# An antibody Fv against a YqaI-like protein

The target is a YqaI-like protein from Bacillaceae, possibly a single domain of it: MEHPTVTKLQKEGLPESKIYGTDACGDEVFEGDYILEHEGEIILECNALDYLVDILGAERKTAGK

The starting Fv, numbered sequentially along each chain, is: VH: EVQLVESGAEVKKPGSSVKVSCKASGGTFDDYITSWVRQAPGQGLEWMGGINQKYGTTNYAQKFQGRVTITADRSTSTVYMELSGLRSEDTAVYYCARRDERGSRGSLGLWGRGTLVTVSS VL: QSVLTQPPSASGTPGQRVTISCSGSSSNFRASHFYWYQQLPGTAPKLLIYRDSRRASGVPDRFSGSKSGTSASLAISGLRSEDEADYYCATKDSITRRNVFGGGTKLTVL

Modelled complex:
């Protein structure tokens, strides 16, 4: 009922999504979102690279350079 | 209330450089990535690059790679954009922008008023 | 460079609904969020929509956003004369981490 299929109903059938919290990158996290947990922080999956680079200071490089 | 205060308008000759400043009136320096966005007269918005204020790391649009340098000075809460080798097509308003205090890192909720840089002979 | 393609113009009459499309050409946008900015004449851009569909503070609920794959759409219902502005979509390439703006859409309210 609330989640018949996640992919197609995200923009059409979920007008009142319940807020779960805020991820480490400052984005609202809704129930049903895919998240990671790391050292007490929650991180939206789509923000994983931003978290590593912007928050944790990982250096983005091209291998061999 | 946090504001981004940009330096004043400049008139430059072709071949020279310009350095625009963007001073934040508040906020924790390390929490922000500041972007520079320009807009030529009658044209659209063009992202030039940004700087992570915590680590000092930069990312530049491919079009500006080699001509743009973005730096930050923690002691004055100021970010700078320097564009070299100026041409007439670099005439534009140059904005600094970043998230507002409650905004996500990907959003540009806080903008400077813009700095007009005119390149003419 | 128009890796985000918007129609250059759009129009509507007061009270109607208009949509503005934003088509991304890179698969690297699929995992990224879309943002919408309004620019009134002579002013800095103002954030309208973040994270695909969320309204920024103070933005009326007649503005709505959506995302499908690498594309996004801004809808403005109950069109008003003060909505006459330029509208830009934006996103980040998830691999290069570079931001990009669409070319902009000039909305005229007739």
């Amino acid at each position: 009922m609330e989640h018949p299929t996640v992919t197609k109903l995200q923009k059409e059938g979920l007008p009142e999504s319940k807020i779960y919290g805020t991820d480490a990158c400052g984005d609202e996290v809704f129930e049903g979102d895919y998240i990671l947990e790391h050292e007490g922080e929650i991180i939206l999956e789509c923000n994983a690279l931003d978290y590593l680079v912007d928050i944790l200071g990982a250096e983005r490089k091209t291998a061999g350079k | 209330e946090v504001q981004l205060v940009e330096s004043g308008a400049e008139v430059k000759k072709p071949g020279s450089s310009v350095k625009v400043s963007c001073k934040a009136s508040g906020g924790t320096f390390d929490d922000y990535i500041t972007s520079w966005v320009r807009q030529a007269p009658g044209q659209g918005l063009e992202w030039m690059g940004g700087i992570n204020q915590k680590y000092g790391t930069t990312n530049y649009a491919q079009k500006f790679q080699g001509r743009v340098t973005i730096t930050a000075d923690r002691s004055t809460s100021t970010v700078y954009m320097e564009l070299s080798g100026l041409r007439s097509e670099d005439t534009a308003v140059y904005y600094c922008a970043r998230r507002d205090e409650r905004g996500s890192r990907g959003s540009l909720g806080l903008w400077g008023r813009g700095t007009l840089v005119t390149v003419s002979s | 460079q128009s890796v985000l393609t918007q129609p250059p113009s759009a129009s509507g009459t007061p009270g109607q609904r208009v949509t503005i499309s934003c088509s991304g050409s890179s698969s690297n946008f699929r995992a990224s969020h879309f943002y919408w900015y309004q620019q009134l004449p002579g002013t800095a851009p103002k954030l309208l929509i973040y994270r695909d569909s969320r309204r920024a503070s103070g933005v009326p609920d007649r503005f709505s956003g959506s995302k499908s794959g690498t594309s996004a759409s801004l809808a403005i219902s109950g069109l008003r004369s003060e909505d006459e502005a330029d509208y830009y979509c934006a996103t980040k390439d998830s691999i290069t981490r570079r931001n990009v703006f669409g070319g902009g859409t000039k909305l005229t309210v007739l």

All structures and effects on binding here come from computational modelling, and none has been measured.

Step 1. The first change is VH Lys54Arg in CDR-H2, where the lysine only grazes the target's Ile55. After it, the binder is predicted to bind more loosely. The model no longer places the Fv with confidence, which so marginal a contact does not explain.

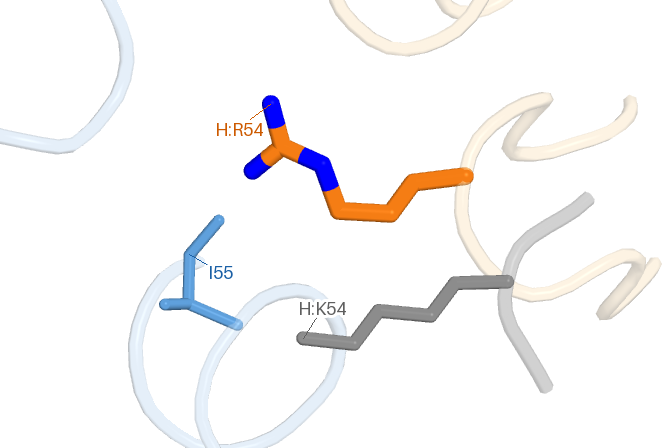
VH Lys54Arg beside target Ile55, with the old side chain gray, the new one orange and target residues blue. Only one of the repeated predictions is pictured each time, with dashes for its possible hydrogen bonds; the text follows the consensus of the predictions, so the two can differ.

Step 2. VH Thr57Asn and VH Ser107Ala alter residues with no steady hold on the target, while VL Arg54Tyr replaces a CDR-L2 arginine lying against target Phe30. The model suggests that these changes leave affinity lower than before. No reliable pose emerges, and the blame cannot be divided among them.

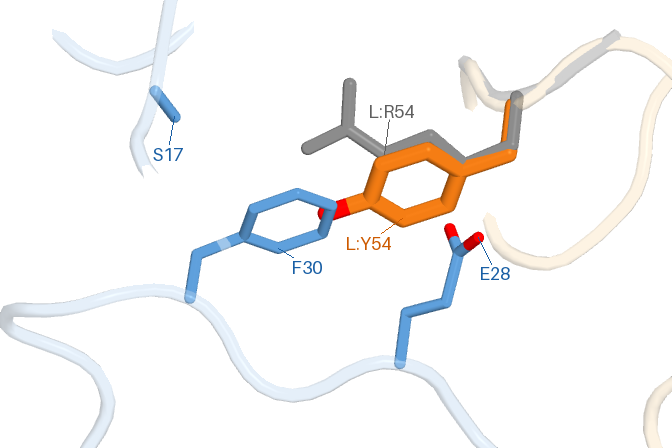
VL Arg54Tyr, overlaid on the earlier pose, with target Ser17, Glu28 and Phe30.

Step 3. This step combines VH Asn52Pro, Ser104Thr and Arg105Gly with VL Arg97Tyr. VH Asn52 hydrogen-bonds to the backbone of target Asp54. In CDR-H3, Ser104 hydrogen-bonds to target Asp27, and Arg105 pairs backbone to backbone with target Cys25. In CDR-L3, Arg97 forms salt bridges with Asp50 and Asp54 on a target helix and rests on Val53. The variant is expected to be less able to bind, and its placement is uncertain. Removing arginines from opposite an acidic surface is a plausible cause, though no change is tested alone.

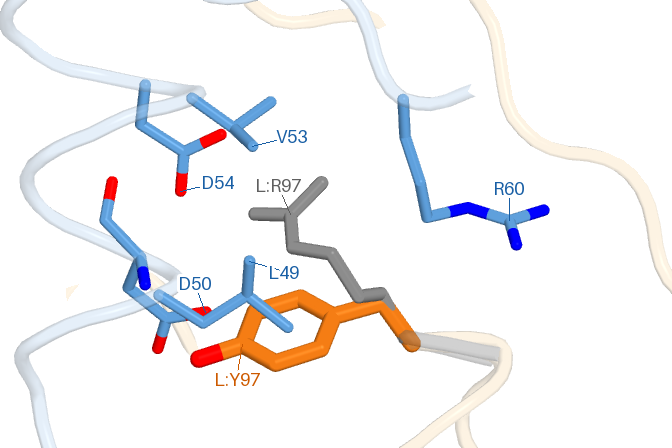
VL Arg97Tyr, overlaid on the earlier pose, with target Leu49, Asp50, Val53, Asp54 and Arg60.

Step 4. VH Tyr55Ser shortens a CDR-H2 residue that lies across target Ile55, Leu56 and Gly57 and hydrogen-bonds to the Ile55 backbone. The binder is predicted to bind more loosely afterwards, and the model finds no convincing pose. Serine keeps a hydroxyl but lacks the ring's reach and surface, on which this starting arrangement seems to depend.

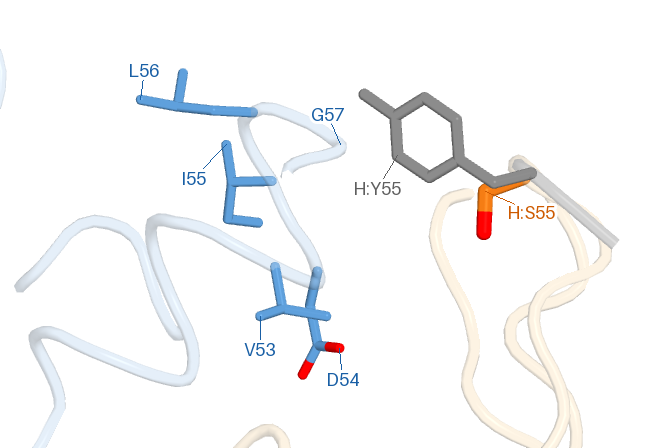
VH Tyr55Ser, overlaid on the earlier pose, with target Val53 through Gly57.

Step 5. VH Asn52Ile, Tyr55Asn and Ser104Asn come with VL Arg97Met. The original residues make polar contacts with target Asp54, Ile55, Asp27 and the Asp50/Asp54 pair, respectively. The model suggests that affinity ends up lower, with no dependable pose. Methionine is long but cannot form arginine's salt bridges, and the tyrosine ring is gone too, so several causes are possible.

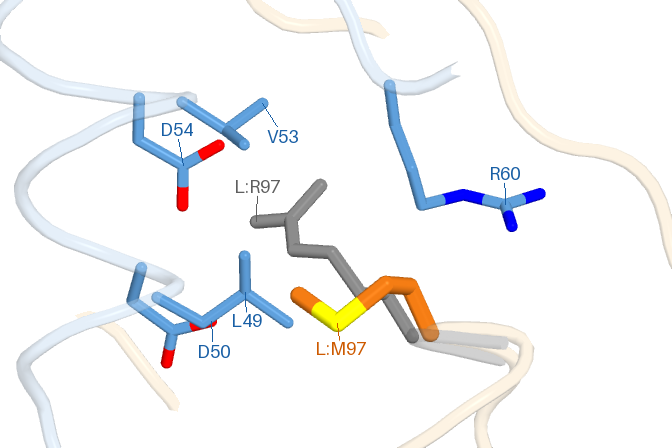
VL Arg97Met, overlaid on the earlier pose, with target Asp50, Val53 and Asp54.

Step 6. VL Arg54Asp reverses the charge of the residue against target Phe30. This variant is expected to bind about as well as before, and it is not kept. The aspartate makes no steady contact, and the Fv shifts. VH Ile33, Asn52 and Tyr55 lose contacts at target Asp54 and Ile55, while VH Thr57 gains a hydrogen bond to target Asp54 and VH Arg105 engages Asp27. The gains may offset the losses, and positive charge at VL 54 appears dispensable.

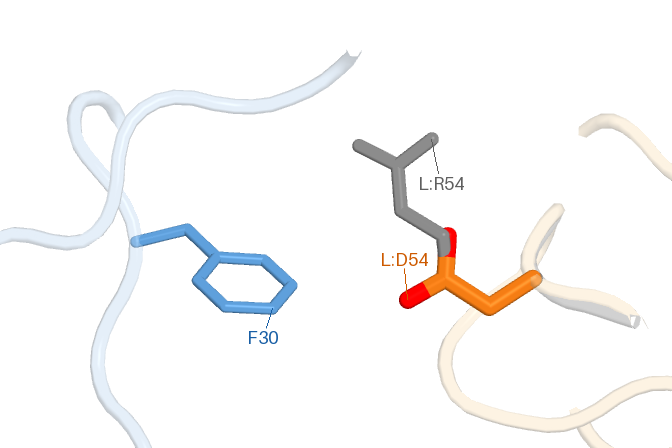
VL Arg54Asp near target Phe30, with the old binder overlaid on the new pose.

Step 7. The changes are VL Arg51Glu, Arg54Tyr and Ser94Asn. Arg51, in CDR-L2, forms a salt bridge with target Asp33, hydrogen-bonds to the Glu28 backbone and leans on Asp27. VL Arg54 meets target Phe30, and VL Ser94 brushes target Leu49. After these changes, the binder is predicted to bind more loosely and cannot be placed confidently. A glutamate facing the target's carboxylates is the natural suspect, although it is not isolated.

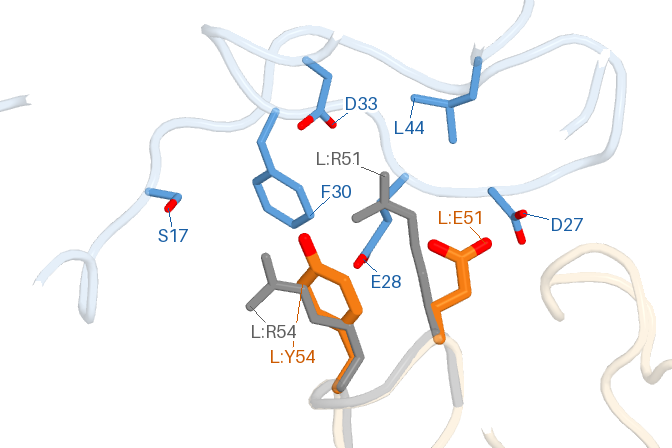
VL Arg54Tyr and Arg51Glu, overlaid on the earlier pose, with target Asp27, Glu28, Phe30 and Asp33.

Step 8. VH Asn52Tyr replaces the small amide that hydrogen-bonds to the backbone of target Asp54. The model suggests that this lowers affinity, and it settles on no pose. A tyrosine probably cannot reproduce that short-range bond with the Fv seated as it is here.

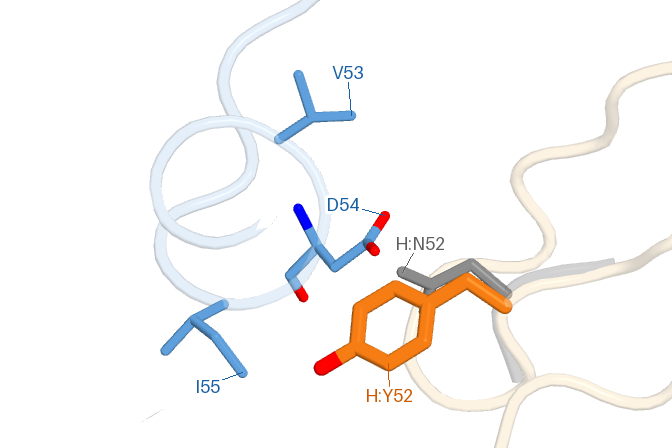
VH Asn52Tyr, overlaid on the earlier pose, with target Val53, Asp54 and Ile55.

Step 9. VL Arg54Phe, Thr96Gln and Arg97Phe alter, in turn, the contact with target Phe30, a glancing touch on Arg60, and the salt bridges to Asp50 and Asp54. The variant is expected to be less able to bind, and its pose is unresolved. Since VL 54 has tolerated losing its charge, suspicion falls more on VL 97, where a ring cannot pair with aspartates.

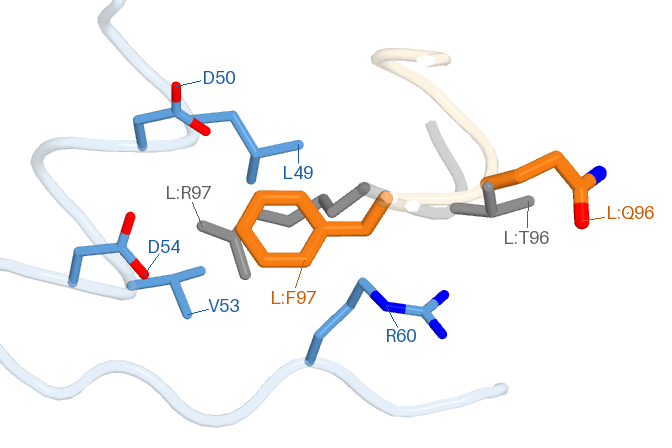
VL Arg97Phe and Thr96Gln, overlaid on the earlier pose, with target Asp50, Asp54 and Arg60.

Step 10. VH Ile33Val trims a methyl group from a CDR-H1 residue resting against target Asp54. The binder is then predicted to bind more loosely. No trustworthy pose remains, so the starting interface may be fragile enough for a small loss of packing to matter.

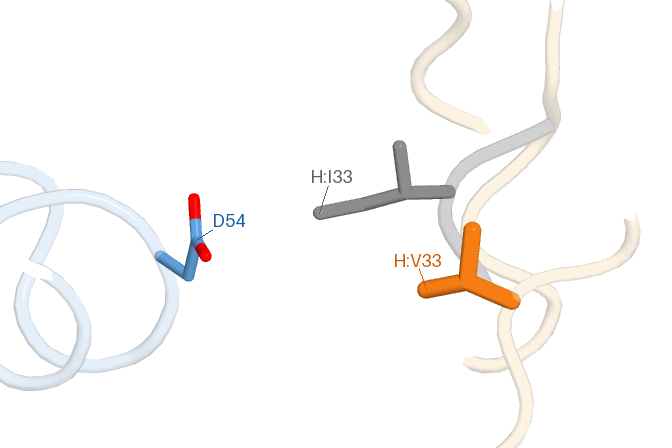
VH Ile33Val beside target Asp54.

Step 11. VH Tyr55His puts a smaller ring in place of the one covering target Ile55 to Gly57. The model suggests that affinity is left lower than before, with the docking uncertain. Aromatic character alone seems insufficient in the starting pose, perhaps because histidine cannot reach the target's Ile55 backbone as tyrosine does.

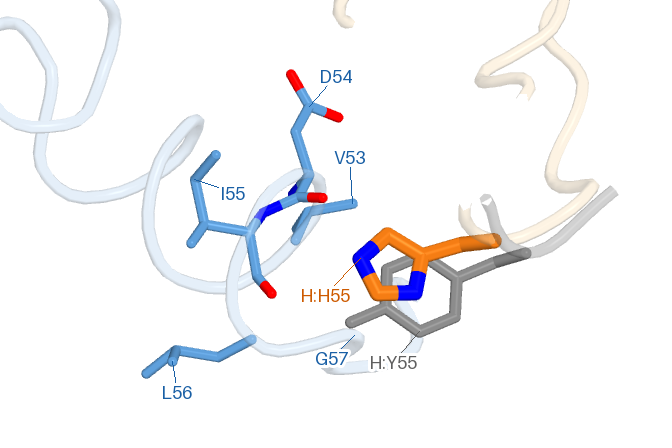
VH Tyr55His, overlaid on the earlier pose, with target Val53 through Gly57.

Step 12. VH Asn52Arg and Arg105Gln accompany VL Ser94Pro and Arg97Lys. The old VH residues bond to the target backbone at Asp54 and Cys25, while the VL pair skims Leu49 and bridges Asp50 and Asp54. This variant is expected to be less able to bind, and it has no clear pose. Lysine keeps the charge at VL 97 but lacks arginine's broad hydrogen-bonding group; the other changes could equally be responsible.

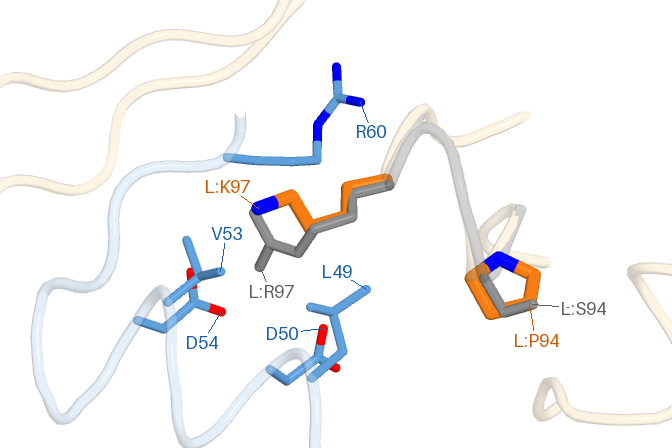
VL Arg97Lys and Ser94Pro, overlaid on the earlier pose, with target Leu49, Asp50 and Asp54.

Step 13. VH Lys54Arg is combined with VL His33Pro, Arg54Tyr and Ser94Ile. The original residues touch target Ile55 lightly, Cys46, Phe30 and Leu49 lightly, respectively. After these changes, the binder is predicted to bind tighter, and this becomes the best design so far. VL Tyr54 lies against target Phe30 and hydrogen-bonds to Asp33, a pairing that suits a ring with a hydroxyl. VL Pro33 and Ile94 both offer nonpolar surface to target Cys46, while VH Arg54 makes no steady contact. The Fv shifts, giving up contacts of VH Ile33, Asn52 and Tyr55 as VH Arg102 bridges to target Glu28 and VH Arg105 engages Asp27 and Asp50. Both changes at position 54 appeared earlier in poorer variants, so the credit belongs to the combination.

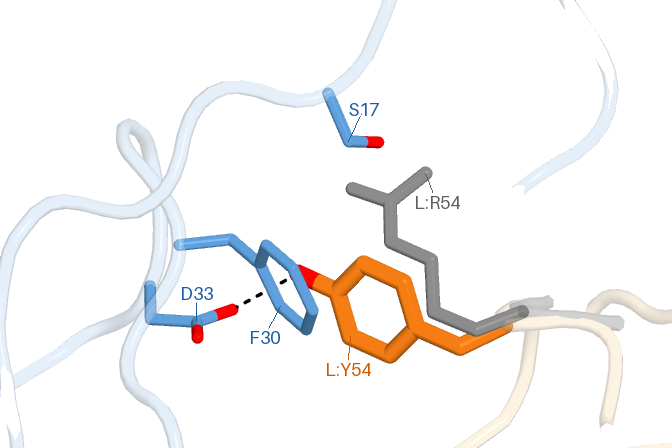
VL Arg54Tyr with target Ser17, Phe30 and Asp33, the old binder overlaid on the new pose.

Step 14. On this new background, VL Ala31Pro changes a CDR-L1 residue that just reaches target Cys46. The model suggests that it leaves affinity lower. The proline only skims target Glu45 and Cys46, but the Fv moves. VH Arg102 and Arg105 lose their salt bridges to target Glu28 and Asp54, and VL Arg51 leaves Leu44. New contacts, including a bridge from VH Arg105 to target Asp27, apparently fail to compensate. Proline may constrain the loop in a way that unseats the rest.

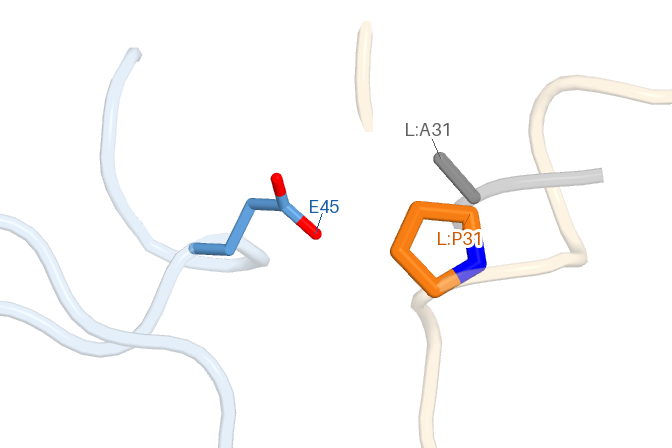
VL Ala31Pro beside target Glu45.

Step 15. Next come VL Arg51Met, Ile94Met and Arg97His. Arg51 holds target Asp33, Leu44 and the Glu28 backbone, Ile94 sits on Cys46, and Arg97 bridges Asp50 and Asp54 while covering Leu49 and Val53. The variant is expected to be far less able to bind, and no credible pose survives. Methionine is neutral and histidine mostly so, which suggests the cost comes from losing charge pairing at both acidic patches together.

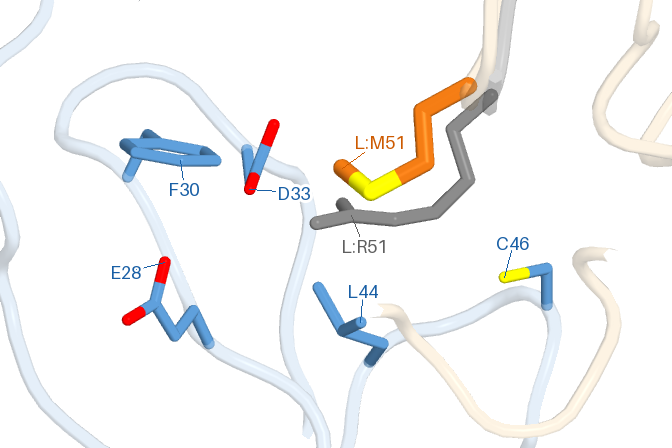
VL Arg51Met, overlaid on the earlier pose, with target Glu28, Phe30, Asp33, Leu44 and Cys46.

Step 16. VH Asn52Phe and Glu101Gly come with VL Ile95Tyr. In the best design so far, VH Asn52 hydrogen-bonds to target Asp54, VH Glu101 has no steady partner, and VL Ile95 makes a backbone hydrogen bond to target Arg60. With these changes the binder is predicted to bind tighter, and all are kept. VH Phe52 rests against target Asp54, VL Tyr95 preserves the backbone bond, and VH Gly101 has no lasting contact. The pose shifts, letting VH Arg99 engage target Gly26 and Asp27 and VH Arg102 pair backbone to backbone with Glu28. Removing a negative charge and loosening CDR-H3 may help it meet this acidic strand, though that is not tested separately. Unlike in step 8, a ring at VH 52 is accommodated, perhaps because the Fv now sits differently.

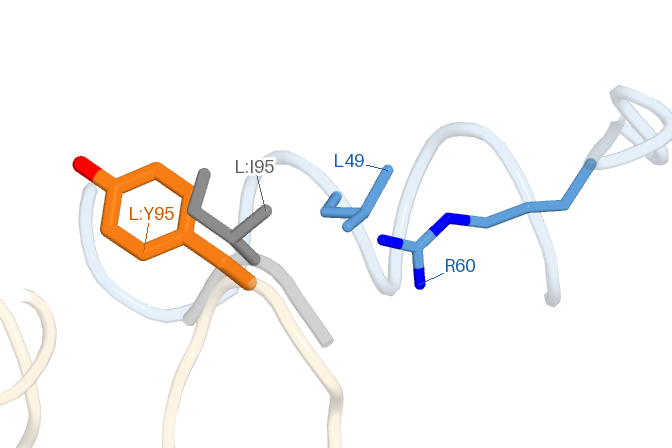
VL Ile95Tyr with target Leu49 and Arg60.

Step 17. VH Tyr55Ser is tried on this updated design, where the tyrosine lies against target Asp54. The model suggests that it leaves affinity higher than before, and the change is kept. The serine makes no steady contact, while VL Arg97 gains packing against target Asp50. In step 4 the same change removed a ring bonded to the target's Ile55 backbone. That bond is already gone here, and shedding the bulk may let the target helix settle against CDR-L3.

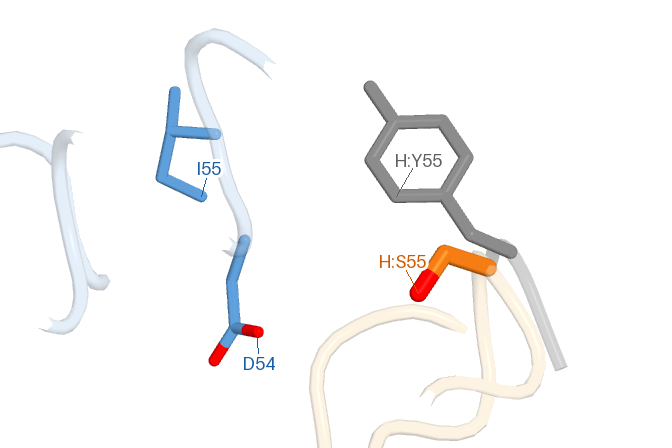
VH Tyr55Ser beside target Asp54 and Ile55.

The best design overall is that of step 17, carrying VH Asn52Phe, Lys54Arg, Tyr55Ser and Glu101Gly with VL His33Pro, Arg54Tyr, Ser94Ile and Ile95Tyr. It is predicted to bind far better than the start, with moderate confidence in the modelled interface.

Its sequence is: VH: EVQLVESGAEVKKPGSSVKVSCKASGGTFDDYITSWVRQAPGQGLEWMGGIFQRSGTTNYAQKFQGRVTITADRSTSTVYMELSGLRSEDTAVYYCARRDGRGSRGSLGLWGRGTLVTVSS VL: QSVLTQPPSASGTPGQRVTISCSGSSSNFRASPFYWYQQLPGTAPKLLIYRDSYRASGVPDRFSGSKSGTSASLAISGLRSEDEADYYCATKDIYTRRNVFGGGTKLTVL

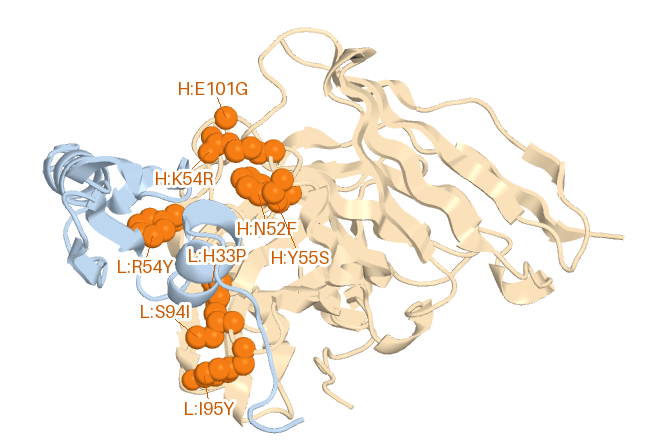
The final complex, with the target pale blue, the binder pale orange and side chains that differ from the start as orange spheres.

For this target, the predictions favor arginines aimed at its acidic patches. VL Arg97 and VH Arg105, helped by VL Lys92, engage the helix bearing Asp50 and Asp54. VH Arg99 and Arg102 hold the strand from Gly26 to Glu28, partly through its backbone, and VL Arg51 pairs with target Asp33. Around these, the models favor aromatic rings at VL 50 and 54 against target Phe30, with a hydroxyl at VL 54 for target Asp33, and nonpolar residues at VL 33 and 94 against target Cys46. In the final pose, VH 52 accommodates phenylalanine against target Asp54, while VH 55 does better with serine than with the tyrosine the starting pose prefers. The predictions argue against proline at VL 31 and against replacing VL Arg51, VL Arg97 or VH Arg105, although those arginines were only ever changed alongside other residues.